A threonine in a loop of nicotinic acid phosphoribosyltransferase from Erysipelotrichaceae, flanked by an aspartate and a phenylalanine, marked the site studied here: its backbone was hydrogen-bonded directly to the backbone of the starting antibody Fv. All structures and binding effects described are model predictions, and experiments might show something different.

Target sequence: MIIISCPIKQDFVIETVEAIDTFQYKYEGKNGINLSFSVNTEDIEDAIKVAKAAIKSTEVGAVLYFQVKAA

Starting Fv: VH: EVQLVQSGAEVKKPGASVKVSCKASGYNILFHTEHWVRQAPGQGLEWIGGIIPLLEKPKYRQKFQGRVTMTADTSTSTVYMELSSLRSEDTAVYYCARIKPFRHRGGAVYAFDVWGQGTLVTVSS VL: DVQVTQSPSSLSASVGDRVTITCRSSQSLVDSKGNNLLSWYLHKPGKAPQLLIYEASNRYSGVPDRFSGSGSGTDFTLTISSLQPEDFATYYCMQLYSTPFTFGQGTKVEIK

Numbering is sequential along each chain; antibody residues carry the prefix VH or VL, and unprefixed residues belong to the target. Initially, VH Phe31 paired with that threonine, Thr22, and lay against the helix bearing Ala53, Ala54 and Ser57. CDR-H2 continued along this helix, while CDR-H3 reached Glu18, Asp21 and Gln24. This design served as the first lead.

## Variant 1

VH Leu55Lys, in CDR-H2, was predicted to destabilize the complex and was not kept. The leucine had rested against Phe23, Asp46, Lys49 and Val50. The variant could not be placed reliably, but a positive charge was probably ill suited to a partly nonpolar patch beside Lys49.

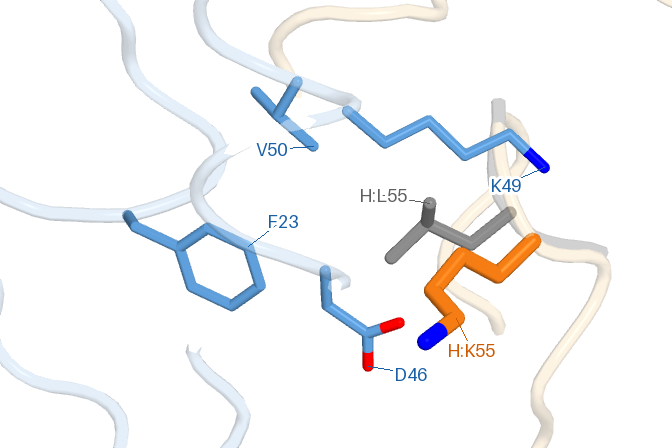
VH Leu55Lys overlaid on the earlier pose, with the old side chain in gray, the new one in orange, and target Phe23, Asp46, Lys49 and Val50 in blue. In every panel, a dashed line is a polar contact in that particular model; a bond that most other predictions lack is treated as absent in the text.

## Variant 2

In CDR-H1, VH Leu30Asn came out ahead in the prediction and became the current lead. Leucine and asparagine alike only grazed Thr22, so the contacts did not explain the gain. A small polar side chain may simply have suited the rim of the interface better than a hydrophobic one.

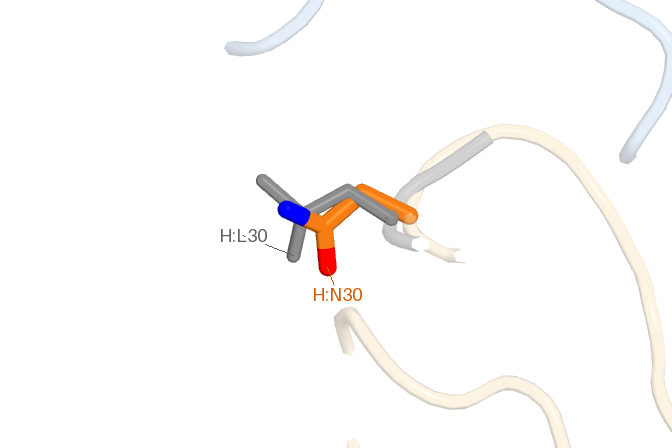
VH Leu30Asn, with no target residue near enough to be drawn.

## Variant 3

The predicted effect of VH Arg103Lys, in CDR-H3, was neutral, and arginine was retained. In the current lead it lightly brushed Glu18, Gln24 and Tyr25, and lysine stayed in similarly faint contact with Glu18 and Tyr25. So loose an association apparently accommodated either positive side chain.

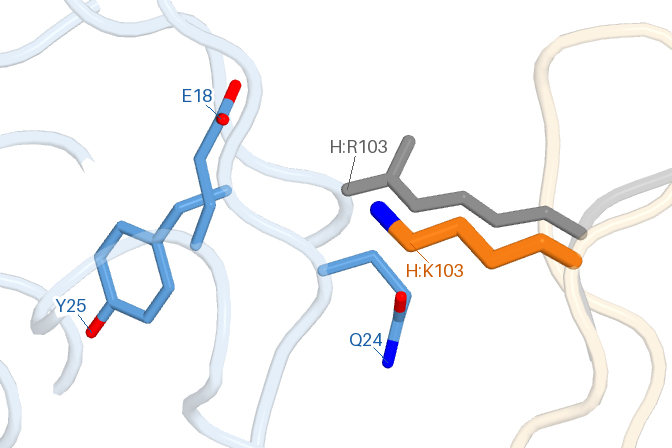
VH Arg103Lys beside target Glu18, Gln24 and Tyr25.

## Variant 4

Together, the CDR-H3 substitutions VH Ile99Leu, VH Pro101Leu and VH Tyr110Trp were predicted to stabilize the complex greatly, and all were carried forward. Where proline had only leaned on Asp21, VH Leu101 added a backbone hydrogen bond to it and reached Gln24. Unlike proline, leucine has a backbone NH to donate, which may have allowed this bond.

VH Trp110 exchanged the tyrosine's hydrogen bond with Asn40 for one to the Asp21 backbone and settled against Phe23. VH Leu99 skimmed Asp21, whereas isoleucine had made no steady contact. Closer engagement of the target loop seemingly outweighed the loss of the salt bridge between VH Lys100 and Asp21, although no single substitution could be credited.

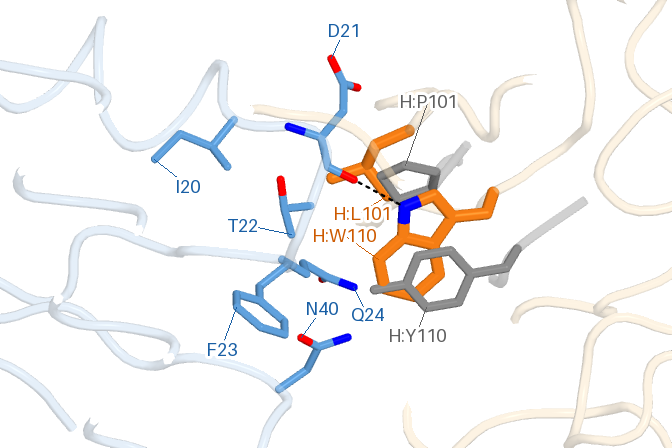
VH Tyr110Trp and VH Pro101Leu with target Ile20 to Gln24 and Asn40.

## Variant 5

Combining VH Leu54Asn in CDR-H2 with VH Trp110Tyr in CDR-H3 had a positive predicted effect, making this variant the current lead. VH Asn54 stayed against Ala53 but gave up the leucine's contact with Val50. The restored tyrosine lacked the tryptophan's packing with Phe23, yet now hydrogen-bonded to the backbone of Thr22 as well as Asp21, a role that suits its hydroxyl group.

Contacts elsewhere shifted too. VH Asn28 formed a hydrogen bond to Ser57, VH Asn30 came to rest against that serine, and VH Phe31 left Ala53 and Ser57 while gaining Thr16. VH Ile52 lost Phe23. The benefit may have reflected this wider resettling and could not be divided between the substitutions.

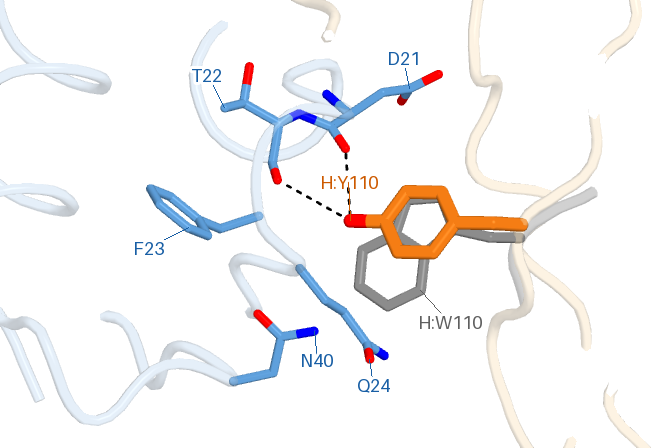
VH Trp110Tyr with target Asp21, Thr22, Phe23, Gln24 and Asn40.

## Variant 6

VH Asn28Leu in CDR-H1, paired with VH Leu101Arg in CDR-H3, came out far behind in the prediction and was set aside. VH Leu28 touched Thr58 but could not keep the hydrogen bond to Ser57. The arginine preserved its predecessor's contacts and added a salt bridge with Asp21 and hydrogen bonds to the Glu18 and Ile20 backbones.

Meanwhile, VH Asn30 moved from Ser57 to Ala53, VH Asn54 bonded to the Lys49 backbone, and VH Tyr110 lost its bond to Thr22. The new polar contacts perhaps failed to repay those losses and the cost of stripping water from a charged group.

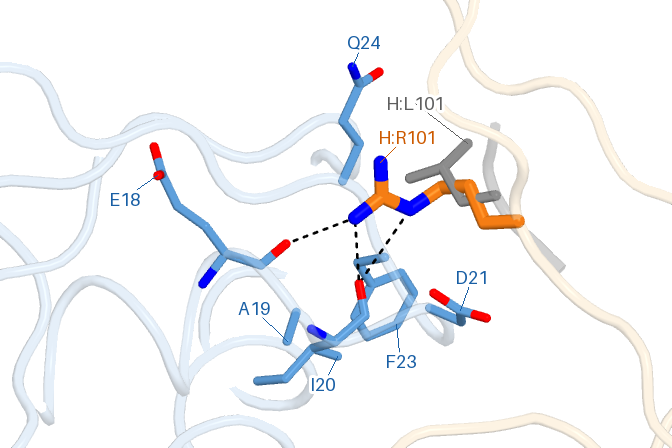
VH Leu101Arg among target Glu18, Ala19, Ile20, Asp21, Phe23 and Gln24.

## Variant 7

For VH Leu55Gly in CDR-H2, with VH Leu99Ile and VH Tyr110Thr in CDR-H3, the predicted effect was negative, and the current lead stood. Glycine reduced the packing against Asp46, Lys49 and Val50 to a glancing contact with Asp46. The short threonine lost the tyrosine's bonds to the Asp21 and Thr22 backbones, while VH position 99 remained marginal.

VH Ile52 regained Phe23, and VH Glu56 made a backbone hydrogen bond to Asp46, though this brought like charges together. Contacts of VH His32 with Asp21 (a hydrogen bond), VH Thr33 with Thr22 and VH Lys57 with Asp46 were lost. The shortened side chains were plausible causes, but neither was tested alone.

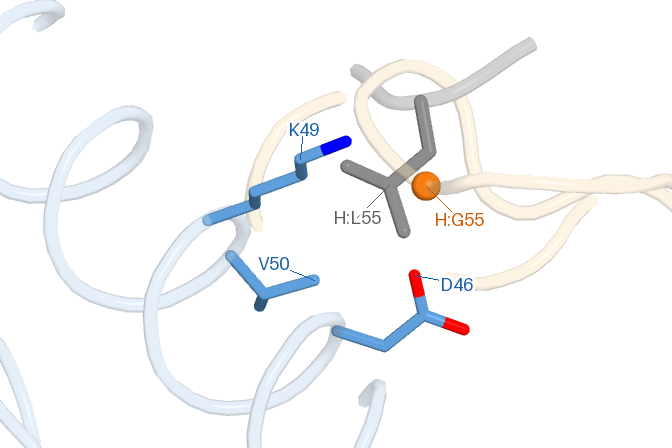
VH Leu55Gly facing target Asp46, Lys49 and Val50.

## Variant 8

VH His32Asn in CDR-H1 and VH Lys57Arg in CDR-H2 were jointly predicted to destabilize the complex, and neither was adopted. Asparagine maintained the hydrogen bonds with Asp21 and Thr22 but lacked the histidine's packing against Asp21. Lysine had formed salt bridges with Asp43 and Asp46, whereas arginine held only Asp46 and approached the positive Lys49. Either change could have accounted for the decline.

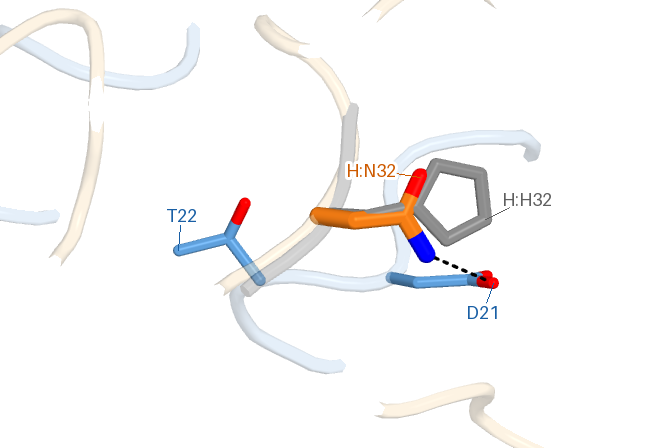
VH His32Asn next to target Asp21 and Thr22.

## Variant 9

On its own, VH Asn30Tyr in CDR-H1 came out behind the current lead in the prediction and was dropped. The ring added Ala53 to the existing contact with Ser57, but VH His32 lost its backbone hydrogen bond to Thr22. Bulk here may have nudged CDR-H1 out of register, and a preference for a small polar residue also fitted the earlier result with leucine.

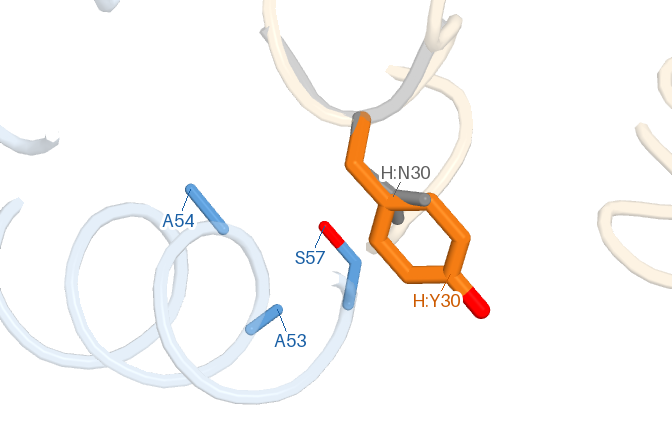
VH Asn30Tyr with target Ala53, Ala54 and Ser57.

## Variant 10

The CDR-H2 substitution VH Ile52Leu had a negative predicted effect, so isoleucine stayed. Leucine contacted Phe23 in addition to Thr22, but the hydrogen bond from VH His32 to Asp21 disappeared. Because these side chains are isomers, the result suggested that the position of the branch mattered to the fit against the target loop.

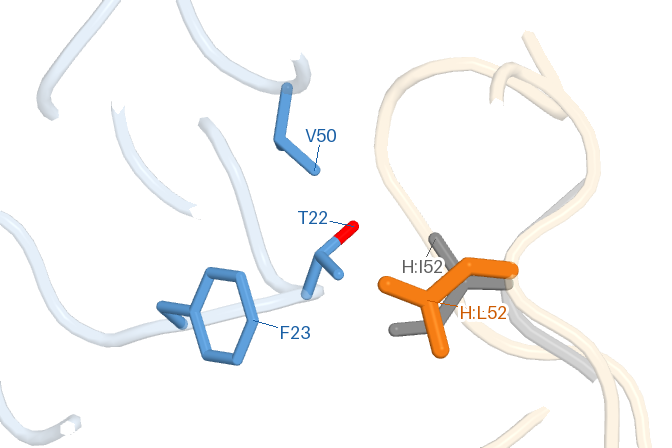
VH Ile52Leu near target Thr22, Phe23 and Val50.

## Variant 11

VH Asn28His and VH Phe31Lys in CDR-H1, with VH Ile52Tyr in CDR-H2, were predicted to destabilize the complex severely and were rejected. No dependable binding arrangement emerged. In the current lead, VH Asn28 bonded to Ser57, VH Ile52 lay against Thr22, and VH Phe31 nestled among Thr16, Ala19, Ile20, Ala54 and Thr58. Placing a charge in that largely nonpolar pocket was a likely liability, although the other substitutions may have contributed.

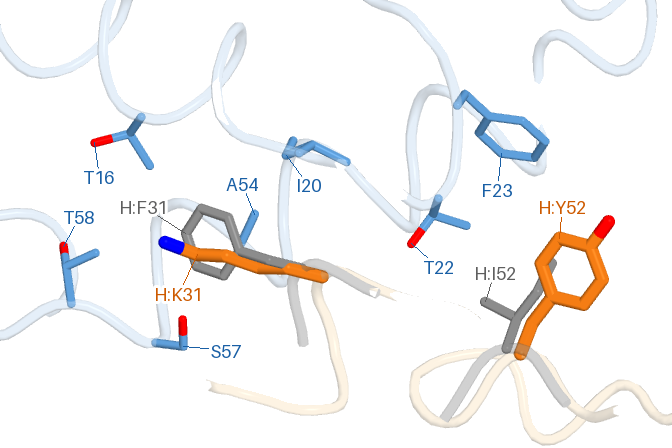
VH Phe31Lys and VH Ile52Tyr with target Thr16, Ile20, Thr22, Phe23, Ala54, Ser57 and Thr58.

## Variant 12

The predicted effect of VH Asn28Asp with VH Leu101Lys was strongly negative, leaving the current lead in place. Aspartate kept the hydrogen bond to Ser57. Lysine retained the contacts with Asp21 and bonded to the Ile20 backbone, but no longer lay against Gln24. As in the variant carrying VH Arg101, VH Tyr110 lost its bond to the Thr22 backbone. This recurrence hinted that a long cation at VH position 101 disturbed the tyrosine, though VH Asn28 had also been replaced each time.

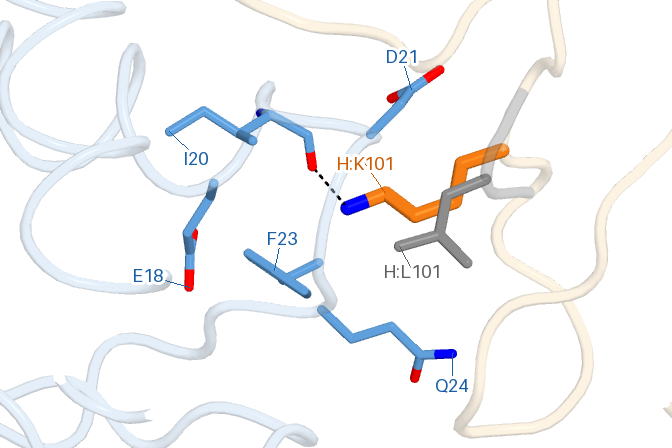
VH Leu101Lys with target Glu18, Ile20, Asp21, Phe23 and Gln24.

## Variant 13

VL Val30Leu, in CDR-L1, came out about level with the current lead in the prediction and was not carried forward. Neither side chain made lasting contact with the target, which probably explained the indifference.

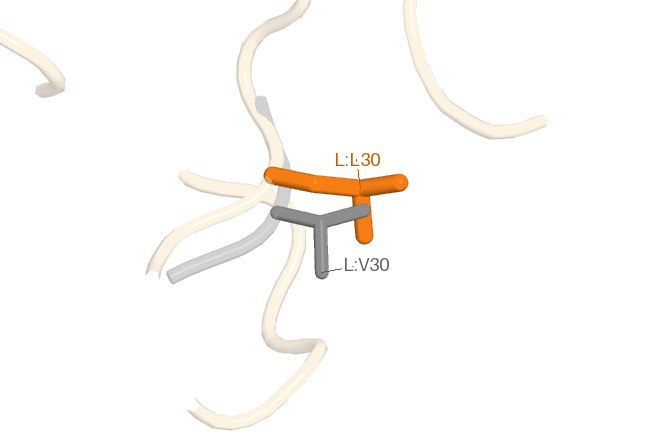
VL Val30Leu, with no target residue within drawing distance.

## Variant 14

A variant combining VH Ile52Trp and VH Lys57His in CDR-H2 with VH Leu101Ala in CDR-H3 came out far behind in the prediction and was discarded. Its position on the target was uncertain, so only the former contacts offered clues. Tryptophan may have crowded Thr22, a mostly neutral histidine would poorly replace the salt bridges with Asp43 and Asp46, and alanine would offer little surface to Asp21 and Gln24.

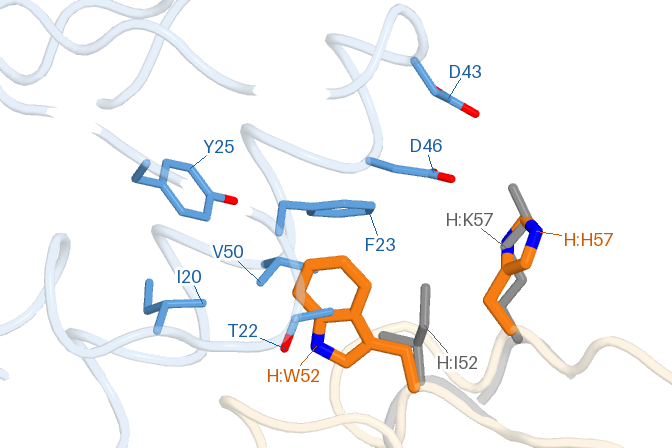
VH Ile52Trp and VH Lys57His overlaid on the earlier pose, with target residues including Thr22, Phe23, Asp43 and Asp46.

## Variant 15

VH Leu55Gln, in CDR-H2, was predicted to destabilize the complex greatly and was not retained. Leucine had covered Asp46, Lys49 and Val50, while the glutamine variant yielded no trustworthy structure of the complex. Taken with the lysine and glycine variants, this suggested that the helix face needed a sizeable nonpolar partner despite its charged residues.

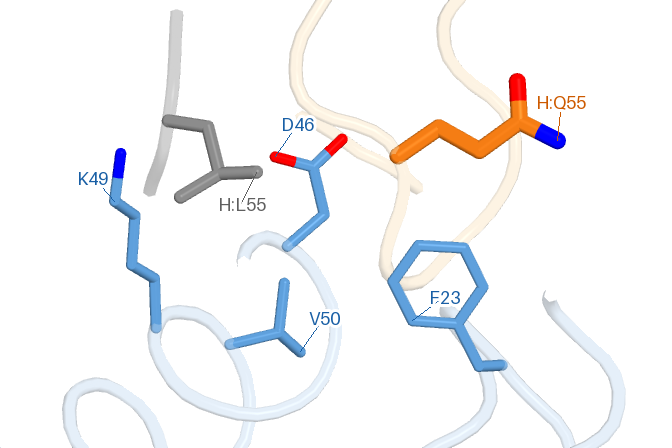
VH Leu55Gln overlaid on the earlier pose, with target Phe23, Asp46, Lys49 and Val50.

## The final design and the target's preferences

Variant 5 was the best overall and came out far ahead of the starting design in the prediction. It differed by VH Leu30Asn, VH Leu54Asn, VH Ile99Leu and VH Pro101Leu, and its interface was modelled with confidence.

Final Fv: VH: EVQLVQSGAEVKKPGASVKVSCKASGYNINFHTEHWVRQAPGQGLEWIGGIIPNLEKPKYRQKFQGRVTMTADTSTSTVYMELSSLRSEDTAVYYCARLKLFRHRGGAVYAFDVWGQGTLVTVSS VL: DVQVTQSPSSLSASVGDRVTITCRSSQSLVDSKGNNLLSWYLHKPGKAPQLLIYEASNRYSGVPDRFSGSGSGTDFTLTISSLQPEDFATYYCMQLYSTPFTFGQGTKVEIK

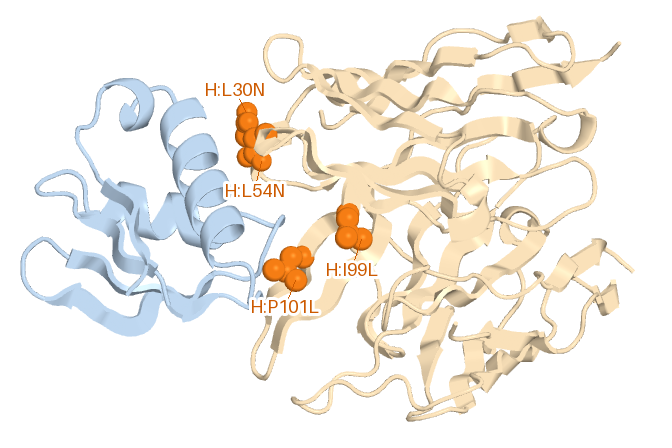
The whole final complex, with the target in pale blue, the Fv in pale orange and the side chains that differ from the start as orange spheres.

The predictions favored a VH surface that hydrogen-bonded to the target loop at Asp21 and Thr22, through VH Phe31, VH His32, VH Leu101 and VH Tyr110, and packed against the neighboring helices. Single substitutions supported a hydrophobic leucine at VH position 55, isoleucine over leucine at VH position 52, and a small polar asparagine at VH position 30.

Less directly, combined substitutions pointed to an aromatic ring at VH position 31, an uncharged aliphatic side chain at VH position 101, and a large hydrogen-bonding aromatic at VH position 110. They also favored keeping VH Asn28 at Ser57, VH His32 at Asp21 and VH Lys57 at Asp43 and Asp46. The predictions disfavored charged or polar replacements at the hydrophobic anchors, shortening of those anchors, and extra contacts gained at the expense of existing hydrogen bonds to Asp21 and Thr22.